# Interface mutations in a minibinder against a DUF4258 protein

The target is a bacterial DUF4258 domain-containing protein.

Target sequence: MDEYEFKIHSFDLLEERKIPKEWIFNTLNLPDKIEYNDDNTVHYIKTILEFGNRYLRVVVNPATKPKKIITFFFDRRIKEI

Starting minibinder sequence: QLFDELEKQFESERHREVFRILRARADALVEERGMSELEAWDAAIDAYRKENVRPDLDKYAGEKIMAILDTIGLSVYRVLKQQ

Backbone model:
Amino acid sequence: MDEYEFKIHSFDLLEERKIPKEWIFNTLNLPDKIEYNDDNTVHYIKTILEFGNRYLRVVVNPATKPKKIITFFFDRRIKEI
Amino acid sequence: QLFDELEKQFESERHREVFRILRARADALVEERGMSELEAWDAAIDAYRKENVRPDLDKYAGEKIMAILDTIGLSVYRVLKQQ
Repeated sequence: MDEYEFKIHSFDLLEERKIPKEWIFNTLNLPDKIEYNDDNTVHYIKTILEFGNRYLRVVVNPATKPKKIITFFFDRRIKEI
Repeated sequence: QLFDELEKQFESERHREVFRILRARADALVEERGMSELEAWDAAIDAYRKENVRPDLDKYAGEKIMAILDTIGLSVYRVLKQQ
């Protein structure tokens, strides 16, 4: 059982997020691609059918329990997975 | 009229300010280049991102701009898809 929590100050400083949390957790649980970065973050990527097949990237620090969700965004650089 | 109502739904003045900039750019792309509304908003958002999310920005400042653009982009997509 993987547990995740959001890194609070990354997102609470700005505004309401319209991205459903369901999409974030679907990306973490059933990613289409996983990338392991040199900075020790793990990136989970999933095509989001509900948003025109755009790619959601969720960036995680796996070193803690629960694992920390650092950030998430729709990655416009991705053309295909 | 749809976009006037959508603008009001954003709780943050910062979101509304960015929305207005993007709307003006998207409207120009439709009128001047004949893009569909979906294409025009996508192009406007991408251009704004490239202009405002630069390598010299603090990471959190860049994340804030990206969050605003994702929120606006999703909100607009939903409105336009349901027309």

All structures and binding outcomes described here are computed predictions, not measurements.

## 1. Lys64 to Arg and Met66 to Ala

The predicted binding outcome for Lys64 to Arg with Met66 to Ala is a loss against the starting design, which remains the incumbent. Both positions lie in binder helix 4. Lys64 has no stable target partner, whereas Met66 rests against target Phe73. The variant cannot be placed reliably; removing methionine's hydrophobic contact is a plausible cause, although the mutations are not separated.

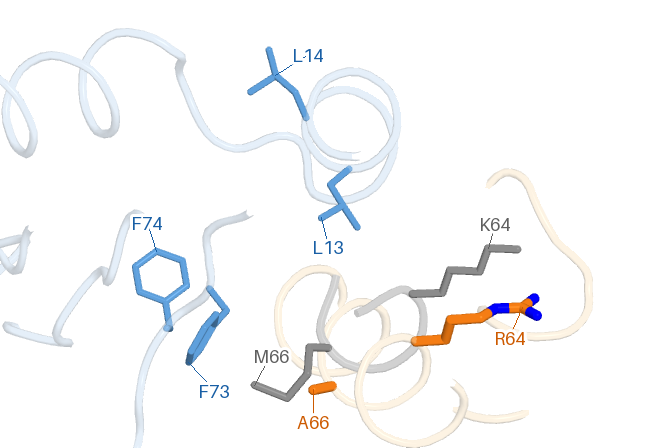
Met66 to Ala and Lys64 to Arg, with old side chains gray, new ones orange, and target Leu13, Leu14, Phe73 and Phe74 blue. Throughout, dashed lines are the polar contacts of just the one model drawn; only those that persist from model to model count as bonds in the text.

## 2. Ile68 to Val

Ile68 to Val leaves predicted target engagement comparable to the incumbent's. Neither side chain at this helix 4 position contacts the target consistently, which may explain why losing one carbon matters little. Binder Tyr60 gains a contact with target Ile70, but the mutation is not retained.

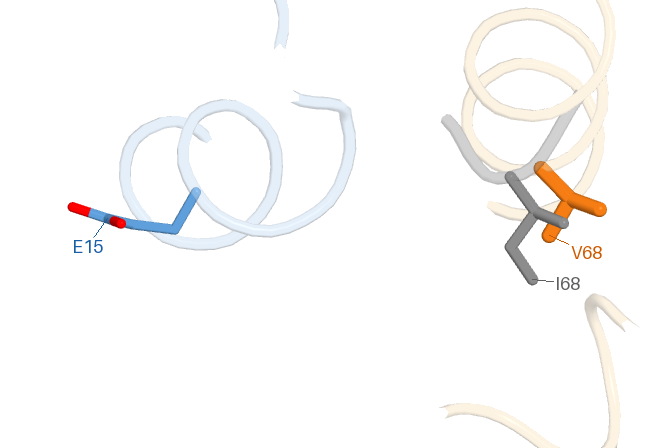
Ile68 to Val, shown with target Glu15.

## 3. Arg49 to Glu and Tyr77 to Trp

For Arg49 to Glu with Tyr77 to Trp, the finding is that predicted binding improves. In helix 3, Arg49 holds a positive charge beside target Arg76; glutamate replaces this pairing with a salt bridge, while binder Asp42 loses its own bridge to that arginine. In helix 4, tryptophan preserves tyrosine's packing against target Phe51 and Gly52 but gives up the hydrogen bond to the Gly52 backbone. Binder Glu63 also gains packing against target Thr71.

Charge complementarity, the larger ring or both could be responsible. Both mutations carry forward in the new incumbent.

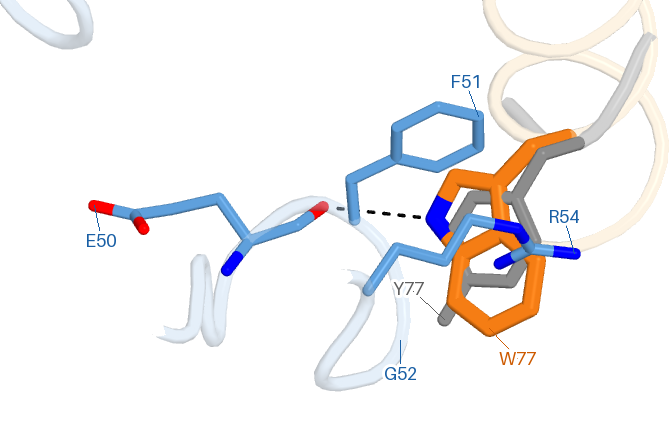
Tyr77 to Trp, with target Glu50, Phe51, Gly52 and Arg54.

## 4. Tyr60 to Asn and Arg78 to Trp

Against the incumbent, Tyr60 to Asn with Arg78 to Trp, both in helix 4, yields a loss in modelled binding. Asparagine does not maintain tyrosine's contact with target His9. Arg78 only grazes the target, whereas Trp78 lies against target Lys18 and Pro20 and hydrogen-bonds to the Lys18 backbone.

The binder shifts, gaining packing at target Arg76 but losing contacts with target Thr71, Phe73 and the Phe74 backbone. The new interactions apparently fail to compensate.

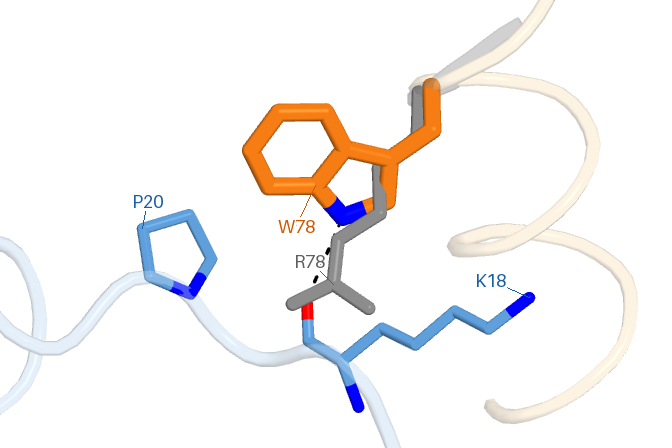
Arg78 to Trp beside target Lys18 and Pro20, with the old binder superimposed on the new pose.

## 5. Glu49 to Ala and Asp70 to Glu

Glu49 to Ala with Asp70 to Glu sharply reduces predicted engagement relative to the incumbent. Both original residues form salt bridges with target Arg76, and Asp70, in helix 4, also touches target Phe74 and hydrogen-bonds to its backbone. No dependable pose emerges. Removing one carboxylate and extending the other may disrupt this polar network.

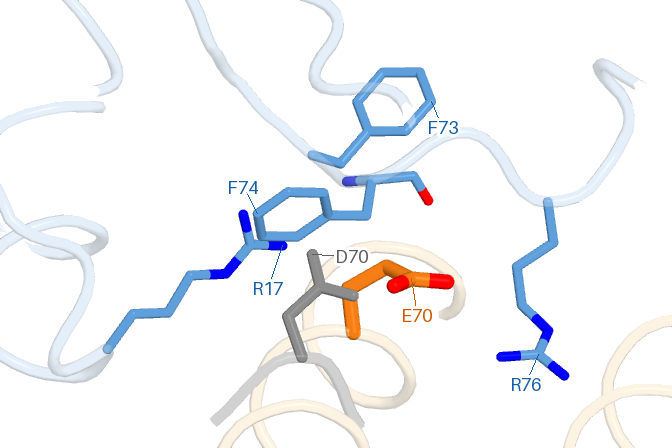
Asp70 to Glu, with target Arg17, Phe73, Phe74 and Arg76.

## 6. Tyr60 to Gln

With Tyr60 to Gln, predicted binding deteriorates severely. The incumbent's tyrosine lies against target His9, while the variant has no well-defined placement. Together with the asparagine design, this suggests that a polar amide cannot replace the broad aromatic surface presented to histidine.

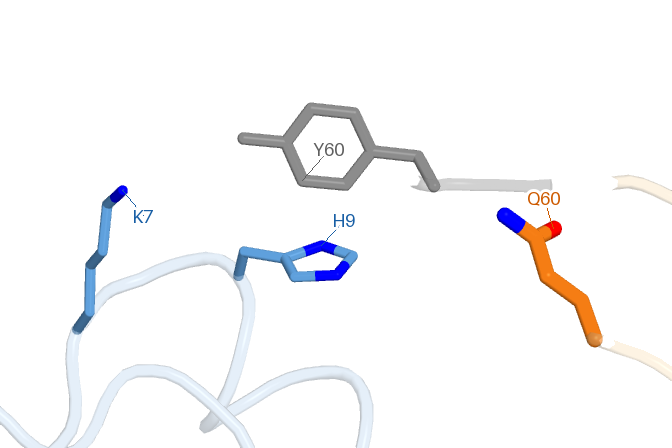
Tyr60 to Gln near target Lys7 and His9, with the variant superimposed on the earlier pose.

## 7. Trp77 to Met

The computed binding outcome for Trp77 to Met is a large loss against the incumbent. Tryptophan covers target Phe51 and Gly52; with methionine, the bound arrangement is uncertain. Since tyrosine also makes these contacts, the site appears to favor a flat ring over a flexible hydrophobic chain.

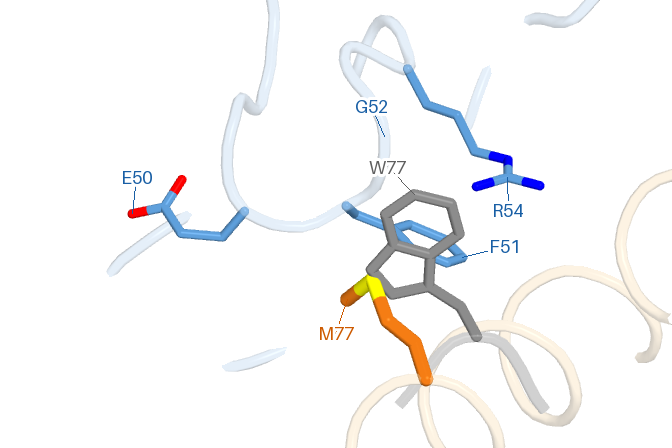
Trp77 to Met, with target Glu50, Phe51, Gly52 and Arg54.

## 8. Ala67 to Gln and Thr71 to Glu

Ala67 to Gln with Thr71 to Glu, both in binder helix 4, lowers expected engagement relative to the incumbent. Alanine fits against target Arg17, which glutamine only brushes. Threonine hydrogen-bonds to the backbone of target Glu16, whereas glutamate's reach brings its charge close to that acidic residue, probably unfavorably.

The pose shifts, adding contacts with target Lys18, Trp23 and Arg76 but losing others at target Thr71, Phe73 and Phe74. Either mutation could contribute.

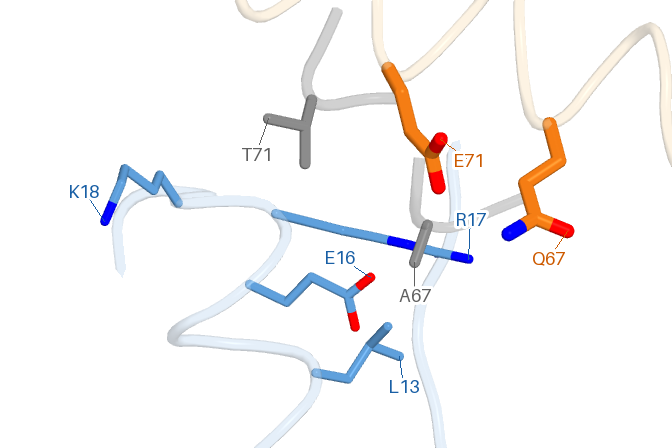
Thr71 to Glu and Ala67 to Gln, with target Leu13, Glu16, Arg17 and Lys18.

## 9. Ile45 to Lys and Met66 to Gln

For Ile45 to Lys with Met66 to Gln, modelled binding weakens greatly. Ile45, in helix 3, makes only marginal contact with target Arg76, while Met66 meets target Phe73. The variant's position is unresolved. Lysine may repel the arginine or disturb the binder's own packing, and glutamine may be too polar for the phenyl ring.

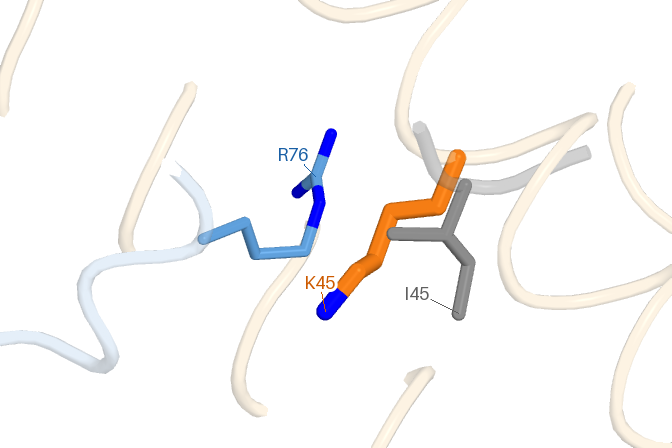
Ile45 to Lys, shown with target Arg76.

## 10. Thr71 to Lys

Compared with the incumbent, binder Thr71 to Lys gives a loss in predicted binding. The hydrogen bond to the backbone of target Glu16 gives way to packing against target Lys18. A positive side chain is probably a poor match for a loop that already carries target Arg17 and Lys18.

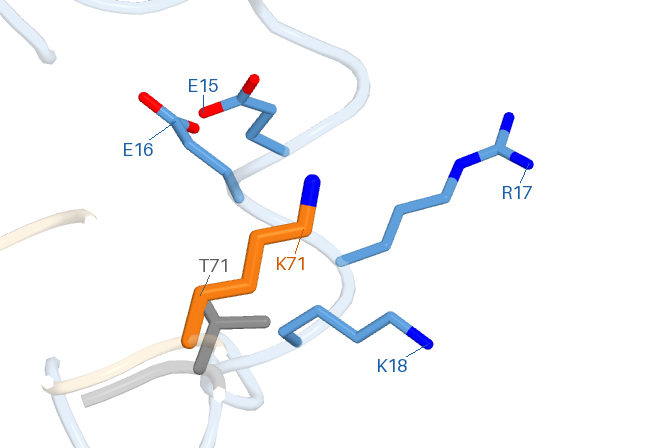
Thr71 to Lys, with target Glu15, Glu16, Arg17 and Lys18.

## 11. Met66 to Ala and Asp70 to Asn

Met66 to Ala with Asp70 to Asn leaves computed engagement far below the incumbent's. Alanine removes most of the side chain that meets target Phe73. Asparagine preserves aspartate's size but lacks the charge for a salt bridge with target Arg76. Either change could explain why no credible complex is obtained.

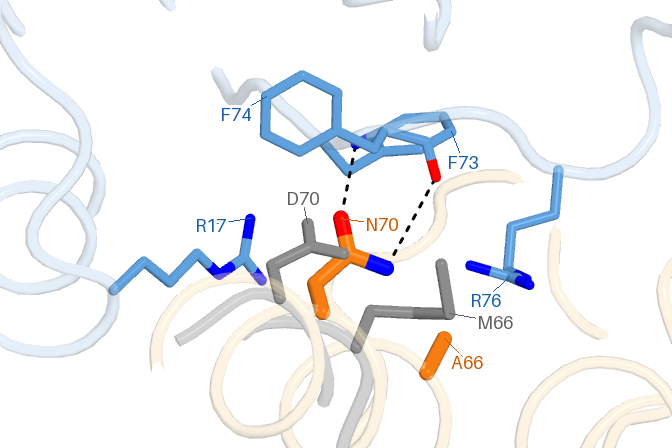
Asp70 to Asn and Met66 to Ala, with target Arg17, Phe73, Phe74 and Arg76.

## 12. Asp42 to Ser

The finding for Asp42 to Ser is that predicted binding falls steeply. In the incumbent, this helix 3 aspartate forms a salt bridge with target Arg54. Neutral serine cannot replace that interaction, and the variant lacks a reliable pose, suggesting that the charge pair helps to position the binder.

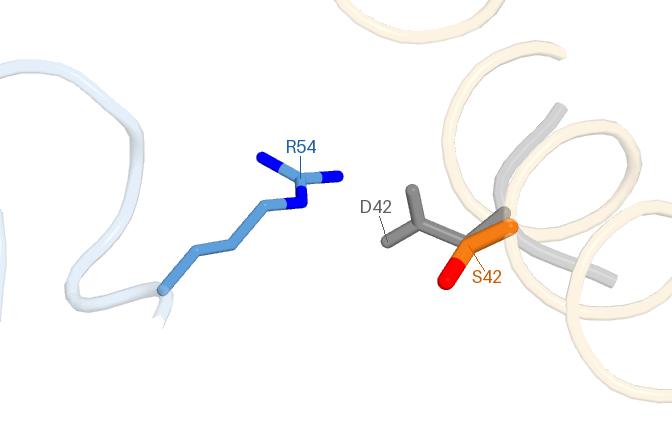
Asp42 to Ser, shown with target Arg54.

## 13. Glu11 to Tyr and Leu74 to Gln

The expected binding outcome for Glu11 to Tyr with Leu74 to Gln is a large loss against the incumbent. Glu11 occupies a binder loop without a persistent target contact, while Leu74, in helix 4, nestles against target Trp23 and Phe51. The variant's placement is uncertain. A polar amide facing these aromatic rings is the likelier cause, though the loop mutation cannot be excluded.

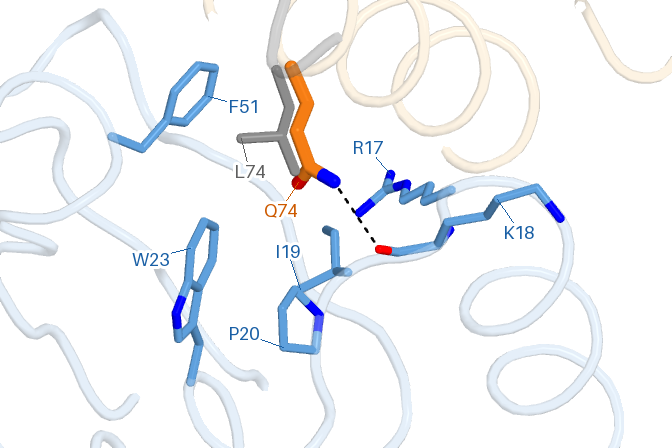
Leu74 to Gln, with target residues including Lys18, Trp23 and Phe51.

## 14. Thr71 to Glu

On its own, binder Thr71 to Glu greatly reduces predicted engagement relative to the incumbent. It replaces the hydroxyl that bonds to the backbone of target Glu16, and no trustworthy pose results. Design 8 suggests that glutamate's length places its carboxylate near the Glu16 side chain. The contacts do not explain why the loss is milder when Ala67 to Gln accompanies it.

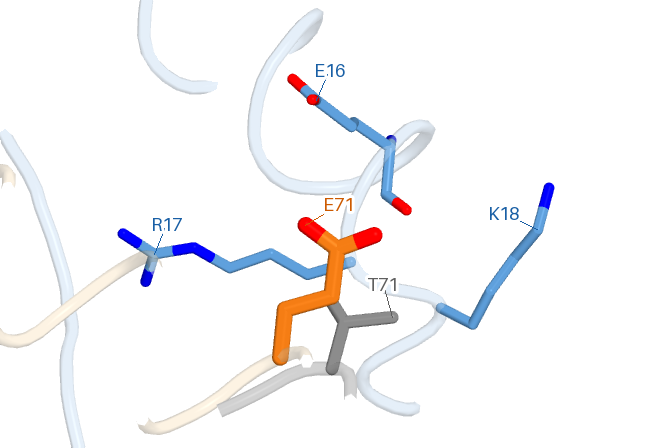
Thr71 to Glu, with target Glu16, Arg17 and Lys18.

## 15. Glu11 to Ala and Leu74 to Gly

With Glu11 to Ala and Leu74 to Gly, computed binding deteriorates severely. Binder Glu11 has no regular target partner to lose, but glycine removes the side chain facing target Trp23 and Phe51 and may loosen helix 4. The complex is again poorly defined. This points to a need for leucine's hydrophobic bulk, although both designs that replace it also mutate Glu11.

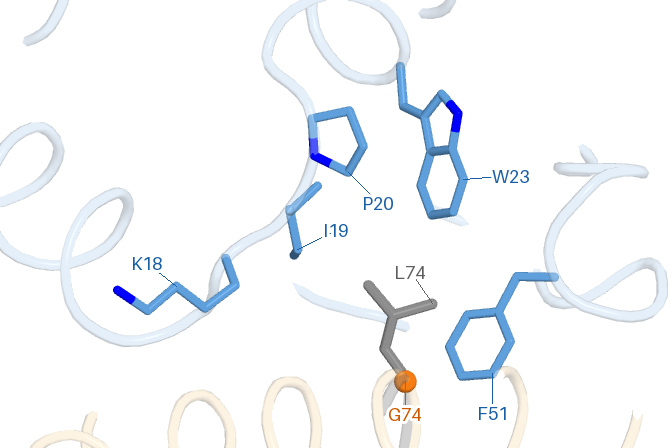
Leu74 to Gly near target Lys18, Trp23 and Phe51, with the variant superimposed on the earlier pose.

## 16. Ile45 to Asp

Against the incumbent, Ile45 to Asp produces a large loss in predicted binding. Isoleucine's slight contact with target Arg76 does not explain this, and the variant offers no reliable pose. Because designs with either charge here fare poorly, isoleucine may serve mainly to support the binder's own structure.

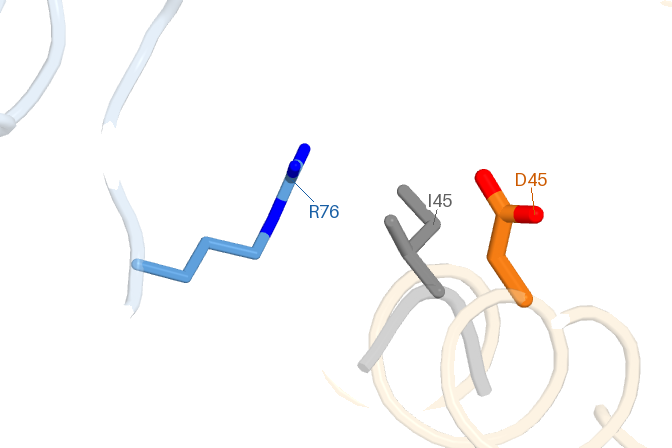
Ile45 to Asp near target Arg76, with the variant superimposed on the earlier pose.

## 17. Thr71 to Asp

Binder Thr71 to Asp greatly improves predicted engagement relative to the incumbent. In place of threonine's hydrogen bond to target Glu16, aspartate lies against target Arg17 and Lys18, forming a salt bridge with the former and a hydrogen bond to the backbone of the latter. Binder Phe10 and Leu74 also gain contacts with target Lys18.

Glutamate has the same charge but the opposite outcome, so geometry appears decisive: the shorter acid presumably meets the basic loop while avoiding target Glu16. This mutation is retained.

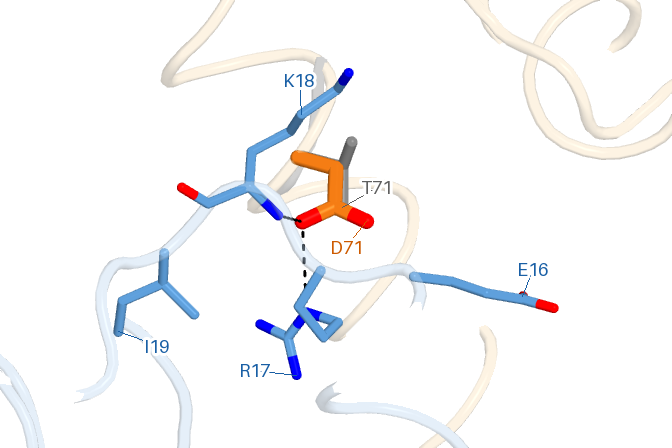
Thr71 to Asp, with target Glu16, Arg17, Lys18 and Ile19.

## The final design and the target's preferences

The best design is design 17, which combines Arg49 to Glu, Thr71 to Asp and Tyr77 to Trp. Its interface is modelled with confidence, and its predicted binding is far better than that of the starting design.

Final sequence: QLFDELEKQFESERHREVFRILRARADALVEERGMSELEAWDAAIDAYEKENVRPDLDKYAGEKIMAILDDIGLSVWRVLKQQ

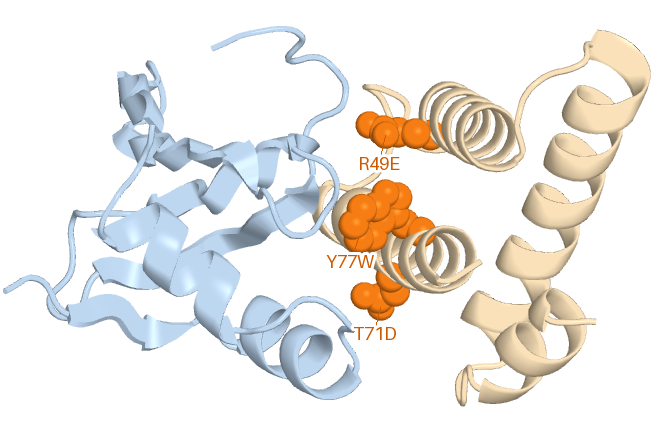
The final complex, with the target pale blue, the binder pale orange and side chains that differ from the start as orange spheres.

The predictions favor acidic binder residues facing the target's arginines: Asp42 at Arg54, Glu49 at Arg76, and Asp70 and Asp71 at Arg17. Asp70 pairs with target Arg76 in the previous incumbent and bonds to the backbone of target Phe74 in both designs.

Along helix 4, they favor aromatic rings at position 60, against target His9, and position 77, against target Glu50, Phe51 and Gly52. Evidence from paired mutations also supports hydrophobic Met66 against target Phe73, Leu74 against target Trp23 and Phe51, and a small Ala67 beside target Arg17.

On the binder, the predictions discourage charge at position 45, loss of the acid at 42, nonaromatic replacements at 60 and 77 and, less directly, polar or very small residues at 66 and 74. They also favor matching length as well as charge, with aspartate preferred to glutamate or lysine at 71, and probably to glutamate or asparagine at 70.